A nanobody against a GH18 domain-containing protein

We begin with a nanobody that, as modelled, lies against a GH18 domain-containing protein using its CDR2 and CDR3 loops and one face of its framework.

Here is the target: MYSDNFAYCIGKVIDYLQTTISGLVVSIAPSDPVLSHYKQLFKANPNRIHWVNYQYYDQKVPSTHEFVNLHKTLIDTFGVDKLLAGFSTDPNDKGNISLEIFVEGVLQLIASGSLAGIFVSDAQSSRLIEPPLYVEKKAQEILTGSH

And here is the starting binder: QVQLVESGGGSVQAGGSLRLSCAASGNITANMTPGWFRQAPGKEREGVAALFDNFGFTYYADSVKGRFTVSLDNAKNTVYLQMNSLKPEDTALYYCAALTIPAVPDNGYGMTVGYWGQGTQVTVSA

The two are predicted to dock like this:
């Protein structure tokens, strides 16, 4: 369970990195179990977070209709211009959203102007870019490790 | 920066064929997912066909399966939509679009929607 301090603590890490790294691009990768904490983080830092990569492969998405509706709901929080639809080709992530559902839903969202883009993770490239990947990894260690 | 220009639209009788072209001013190949969309009068825009080469997957809407073929010519930096056995219901403004990868490292790839062509009209008379 993520702590109530998540948004504040990660926000301070973003502040530090932005003062030490020129041209920093920050992305976050929320998933269903931790979505509320990432919503708080984004609300506190909307202009400092460039991309929101929602990990649809971490929850059951059994239909294109459900995928499209979930994405549109998330737009209310993260904004249509920053919300990426996340998919994984990593064999360890299979089973929660089919490729067919993902592709069909992506095309519907593109057609209606409701998709900023997609992000595809694979077995060789399962990490986000530095330092956004470092920030998310540290946050997940805090929340899952109960430190 | 990528610019997309559609061409090849026109009027044809039902049962006829047309080939649409989408020429890109930038490199359309390794970092793009090209697709075709259409908007009929009074309807919302819909996806028609798309090449998801990164997944080894080609999408076709059910209404066009077996009649339309999307392809990519890397040498000409051009995406095609071959439309056969055309029906009046295929009458629409046809757009090509591309998802492009922003400058993202090798540990994954993001694709953003940022490029639409102007559209090319296809009219199929009964």
């Amino acid at each position: 369970m993520y702590s109530d301090n998540f948004a504040y603590c990660i926000g301070k890490v973003i502040d530090y990195l932005q003062t030490t790294i020129s041209g920093l691009v920050v992305s976050i990768a929320p998933s269903d179990p931790v979505l509320s904490h990432y919503k708080q983080l984004f609300k506190a830092n909307p202009n400092r977070i460039h991309w929101v990569n929602y990990q649809y492969y971490d929850q059951k998405v059994p239909s294109t209709h459900e995928f499209v509706n979930l994405h549109k709901t998330l737009i209310d929080t993260f904004g249509v211009d920053k919300l990426l639809a996340g998919f994984s080709t990593d064999p360890n992530d299979k089973g929660n959203i089919s490729l067919e559902i993902f592709v069909e839903g992506v095309l519907q969202l593109i057609a209606s102007g409701s998709l900023a883009g997609i992000f595809v993770s694979d077995a060789q490239s399962s990490r986000l870019i530095e330092p956004p990947l470092y920030v998310e990894k540290k946050a997940q260690e805090i929340l899952t490790g109960s430190h | 920066q990528v610019q997309l220009v559609e061409s090849g639209g026109g009027s044809v009788q039902a049962g006829g064929s047309l080939r649409l072209s989408c020429a890109a001013s930038g490199n359309i190949t390794a970092n793009m997912t090209p697709g075709w969309f259409r908007q009929a009068p009074g309807k919302e825009r819909e996806g028609v066909a798309a090449l998801f080469d990164n997944f080894g997957f080609t999408y076709y809407a059910d209404s066009v399966k077996g009649r339309f073929t999307v392809s990519l010519d890397n040498a000409k930096n051009t995406v095609y939509l071959q439309m056969n056995s055309l029906k009046p219901e295929d009458t629409a403004l046809y757009y090509c679009a591309a998802l492009t990868i922003p400058a993202v490292p090798d540990n994954g790839y993001g694709m953003t929607v940022g490029y639409w062509g102007q559209g090319t009209q296809v009219t199929v008379s009964a």

Numbering runs sequentially along each chain and follows no antibody scheme. The binder's CDR2 and framework cover a target helix carrying L99, V103, E104, L107, I110 and A111. In CDR3, binder Y109, M111 and V113 form backbone hydrogen bonds with target V120, I118 and A116, respectively.

All the structures and outcomes here come from computation, and none from experiment. We compare each candidate with the parent sequence, meaning the best design so far.

1. We start with N107T in CDR3, and the modelled interface is essentially unchanged. The asparagine rests against target S125, whereas the threonine only grazes target D122, and binder V104 picks up target W51. Loss and gain may cancel, and we keep the parent sequence.

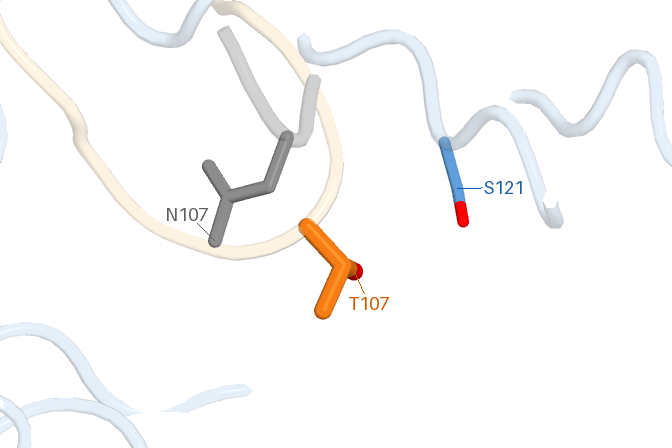
N107T near target S121, with the old side chain gray, the new one orange and the target blue. The close-ups each come from a single predicted structure, whose polar contacts are dashed; the text counts only contacts that most of the models share.

2. This candidate combines F52I in CDR2 with Y109K in CDR3, and the modelled interface deteriorates sharply. In the parent sequence, F52 covers target V103 and L107, and Y109 lies against target V120. The candidate cannot be placed reliably. Losing aromatic surface over hydrophobic residues is a plausible cause, but we cannot separate the substitutions.

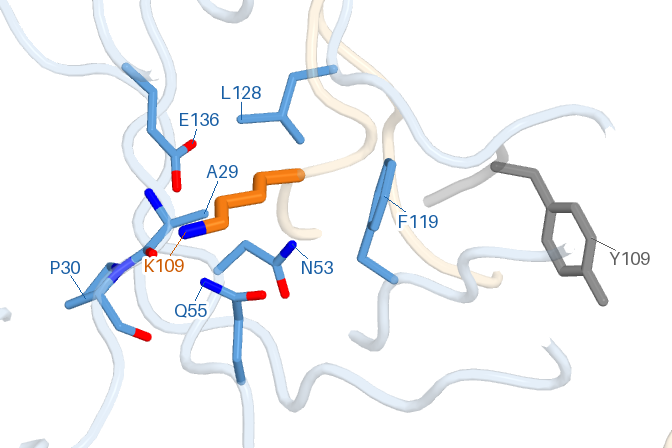
Y109K laid onto the parent's pose, with target residues including N53, Q55, F119 and E136.

3. With V113D in CDR3, the modelled interface deteriorates severely. The valine touches target I110 while its backbone bonds to target A116, and the aspartate version finds no dependable pose. A charge is probably costly in such nonpolar surroundings.

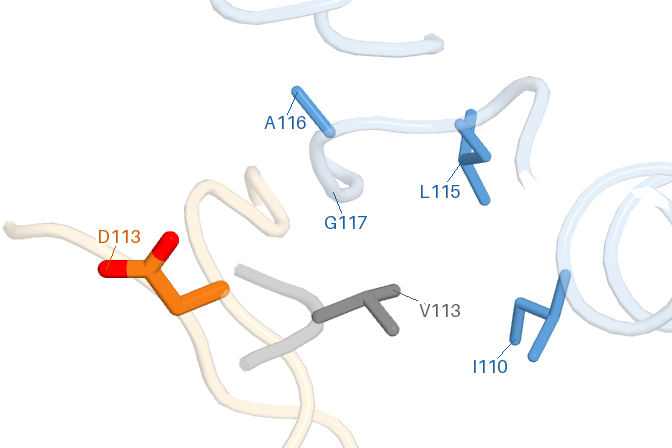
V113D laid onto the parent's pose, among target I110, L115, A116 and G117.

4. One position along comes G114V, and the modelled interface improves. The glycine has no lasting contact, while the valine brushes target I110. So light a touch explains little, though valine may also stiffen this end of CDR3. We carry G114V forward in the parent sequence.

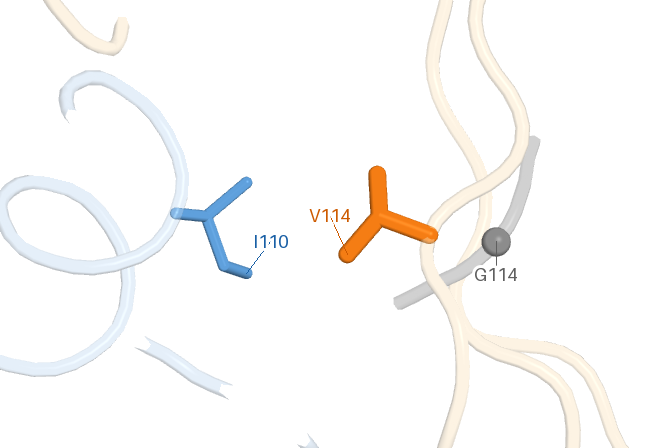
G114V beside target I110.

5. D106I, also in CDR3, leaves the modelled interface about where it was. In the current parent sequence the aspartate has no consistent partner. Isoleucine reaches target I129 and Y134, and binder F57 gains target E100. The added contacts bring no clear predicted benefit, so D106 stays.

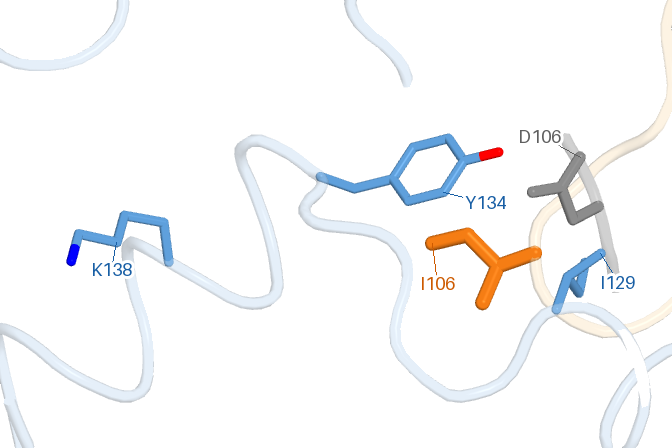
D106I with target I129, Y134 and K138.

6. Next is G108Y in CDR3, where the modelled interface deteriorates. The glycine skims target F119, V120, S121 and S125. Tyrosine lies against target F119 and hydrogen bonds to target S27, but the binder moves: its Y109 loses both packing and backbone bonding to target V120, and its M111 loses the bond to target I118. Making room for the ring seems to cost more than it returns.

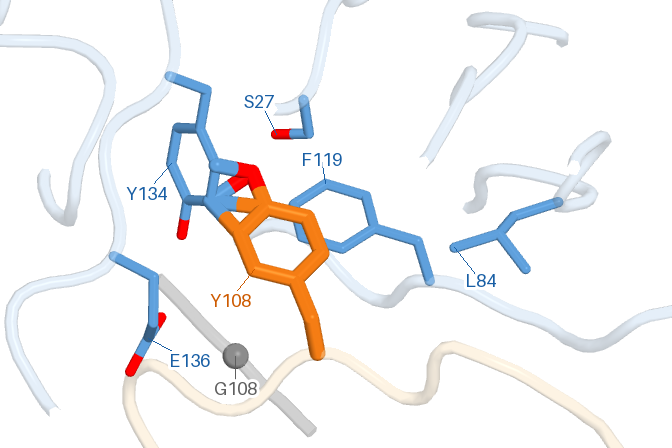
G108Y with target residues including S27, L84 and F119.

7. Turning to CDR2, Y59L makes the modelled interface deteriorate greatly. Tyrosine spans V103, E104 and L107 on the target helix, and with leucine no convincing pose emerges. Hydrophobicity alone apparently cannot replace the broad ring and its polar tip.

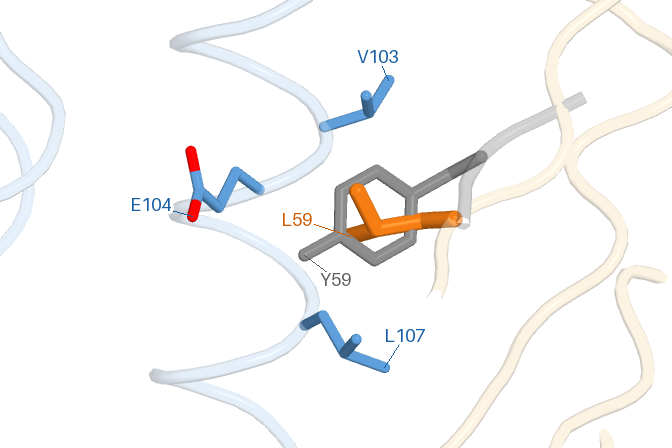
Y59L against target V103, E104 and L107.

8. In the same loop we have F55Y, and the modelled interface deteriorates steeply. Phenylalanine nestles among target F87, T89, L99 and V120, while the tyrosine candidate's placement is uncertain. The only addition is a hydroxyl, which suggests that this largely hydrophobic pocket lacks the room or a partner for it.

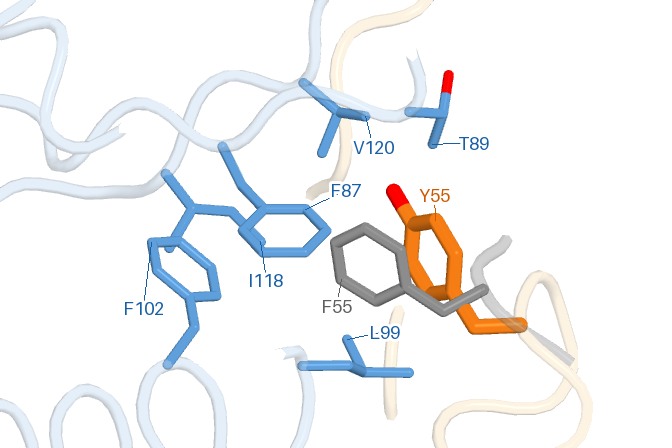
F55Y among target residues including F87, T89, L99 and V120.

9. Back in CDR3, the modelled interface deteriorates with Y109F. Tyrosine contacts target V120 and pairs with its backbone, whereas phenylalanine, in a shifted pose, only grazes target F119. The hydroxyl seems to matter, although the contacts do not show why.

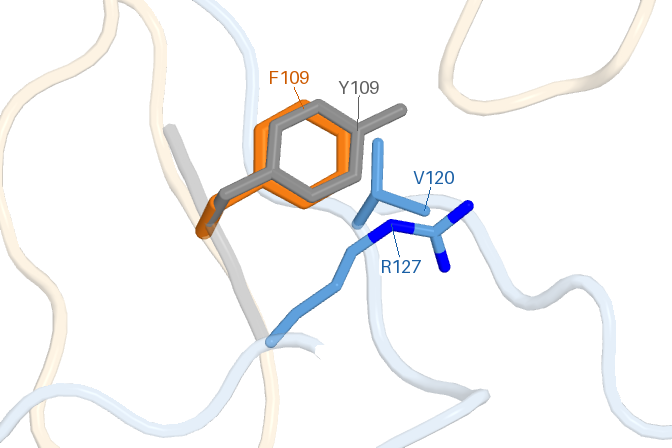
Y109F with target V120 and R127.

10. Now Y59Q in CDR2 comes with P105A in CDR3, and the modelled interface deteriorates. Glutamine keeps target V103 but gives up target E104 and L107. Alanine loses the proline's faint contact with target S27 and F119, and the binder shifts. Reduced helix coverage, a looser loop or both could be responsible.

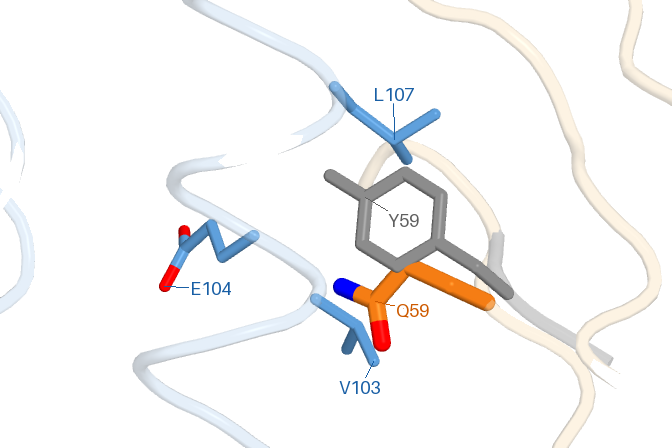
Y59Q beside target V103, E104 and L107.

11. Pair F55S in CDR2 with V113I in CDR3, and the modelled interface deteriorates drastically. In the parent sequence, F55 occupies the pocket by target F87, and V113 bonds to the backbone of target A116. There is no trustworthy new pose to compare. Serine could leave the pocket empty, though isoleucine may share the blame.

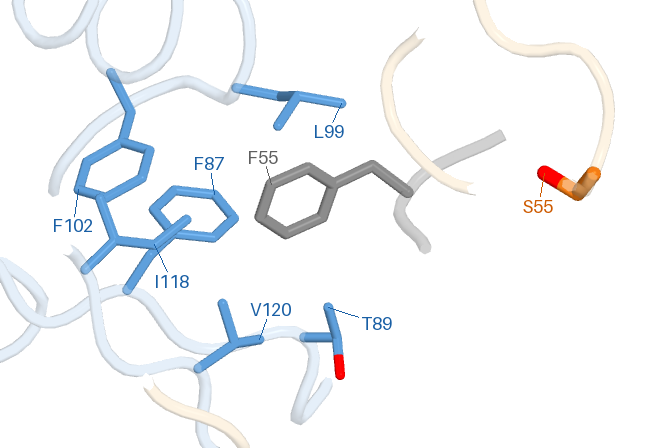
F55S laid onto the parent's pose, with target residues including F87, L99 and V120.

12. For F55H in CDR2, the modelled interface deteriorates heavily. The phenylalanine's seat against target F87, T89, L99 and V120 gives way to an unresolved placement. Histidine is smaller than tyrosine yet also fares badly, so polarity looks like the shared problem.

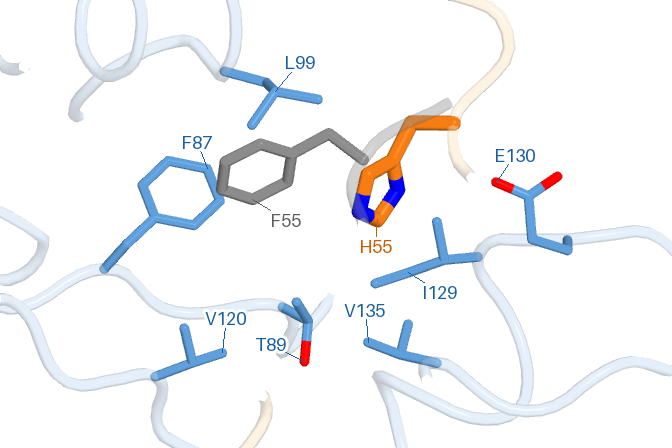
F55H with target residues including F87, T89, L99 and V120.

13. The CDR3 substitutions L99Y and Y109W arrive together, and the modelled interface deteriorates. Binder position 99 still touches target I110. Tryptophan preserves the packing and backbone bond to target V120 and adds target I118, while binder P105 gains target Y134. These contacts do not account for the decline, and we cannot assign it to either substitution.

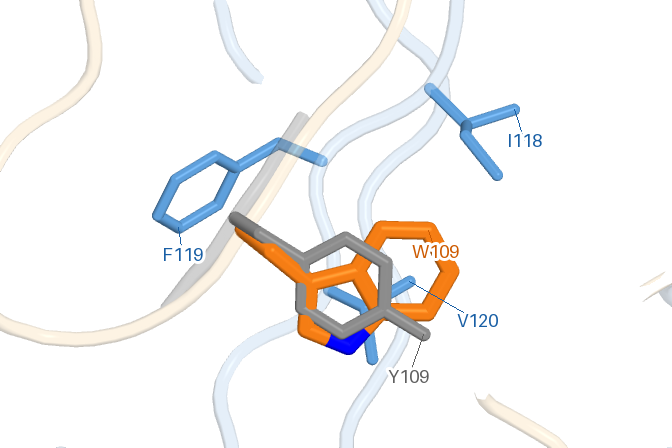
Y109W alongside target I118, F119 and V120.

14. With Y59S in CDR2, the modelled interface deteriorates by a wide margin. Where tyrosine covers target V103, E104 and L107, serine scarcely reaches V103 and L107. The binder repositions, and its T112 meets target G117. As with leucine and glutamine, the missing ring is a likely cause.

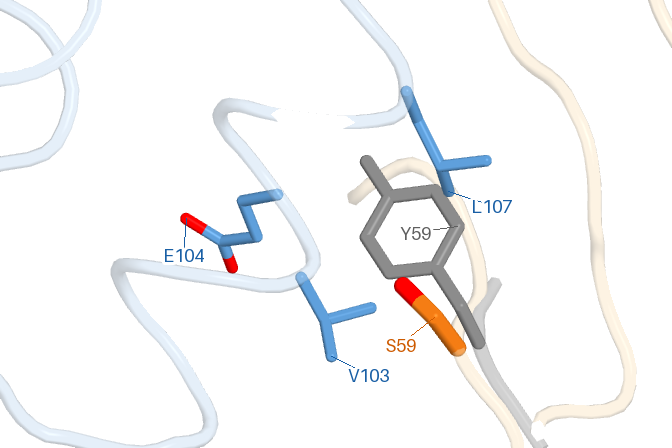
Y59S facing target V103, E104 and L107.

15. Consider M111F in CDR3: the modelled interface deteriorates. Both residues lie against target I118 and bond to its backbone, but binder F55 loses touch with target T89. Perhaps a rigid ring fits less easily than flexible methionine and disturbs the nearby pocket.

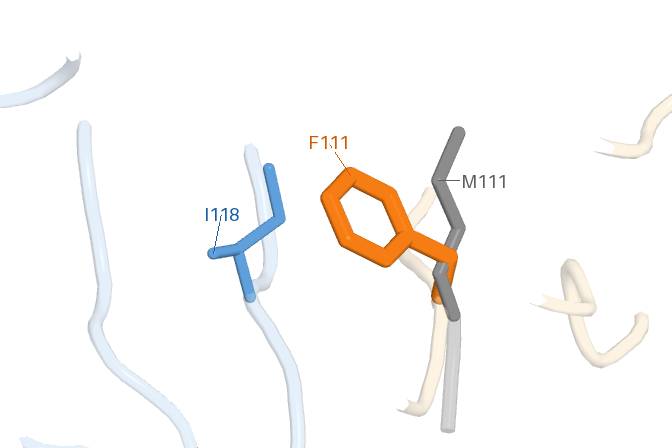
M111F next to target I118.

16. This candidate brings P102I and G110Y into CDR3, and the modelled interface improves greatly. The proline has no stable contact, whereas isoleucine rests on target W51. The glycine only brushes target I118 and F119, whereas tyrosine lies against target L84 and F119 and hydrogen bonds to target S27. The pose adjusts, and binder F57, L99 and V113 gain target E100, I118 and L115, respectively. Fuller coverage of the target's strands probably helps, though neither substitution can take the credit alone. Both are carried forward.

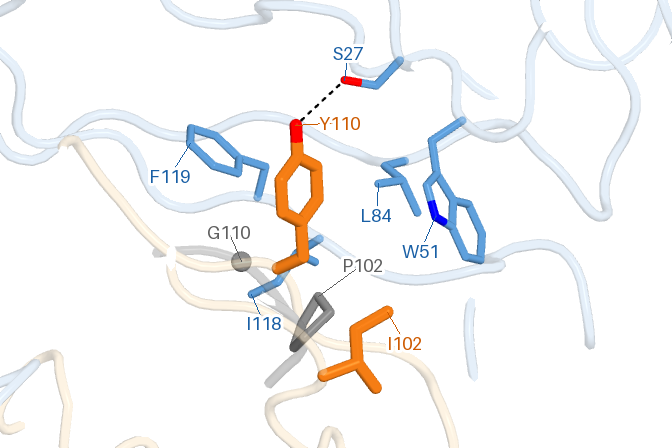
P102I and G110Y with target S27, W51, L84, I118 and F119.

The best design therefore carries P102I, G110Y and G114V. Its modelled interface is much improved over the start and is predicted with moderate confidence.

Here is its sequence: QVQLVESGGGSVQAGGSLRLSCAASGNITANMTPGWFRQAPGKEREGVAALFDNFGFTYYADSVKGRFTVSLDNAKNTVYLQMNSLKPEDTALYYCAALTIIAVPDNGYYMTVVYWGQGTQVTVSA

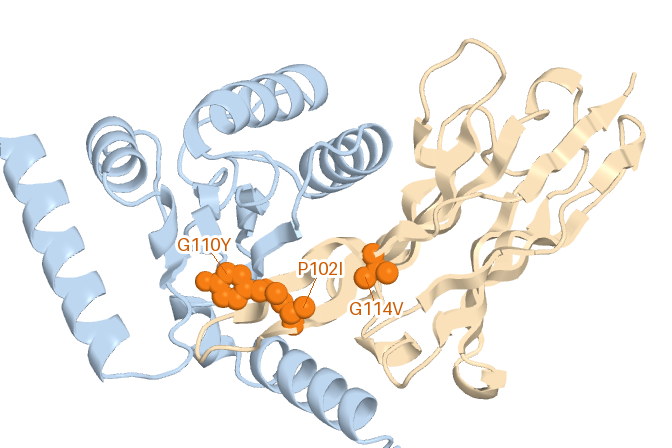
The whole final complex, with the target pale blue, the binder pale orange and the side chains of P102I, G110Y and G114V as orange spheres.

So what does this target want from a binder? Along its helix, the predictions favor aromatic cover: binder F55 in the nonpolar pocket and binder Y59 across target V103, E104 and L107, flanked by binder F37, F52 and F57. Along its strands, they favor backbone pairing through binder positions 109, 111 and 113, with tyrosine, methionine and valine there. They also favor valine at binder position 114 and, taken together, a hydrophobic isoleucine at 102 and a tyrosine at 110 that can both pack and hydrogen bond.

On the binder, the predictions argue against polar groups at 55, smaller nonaromatic residues at 59, phenylalanine at 109 or 111, and a negative charge at 113. A large ring at 108 is disfavored too: reaching target S27 and F119 appears to pay only when the backbone pairing survives.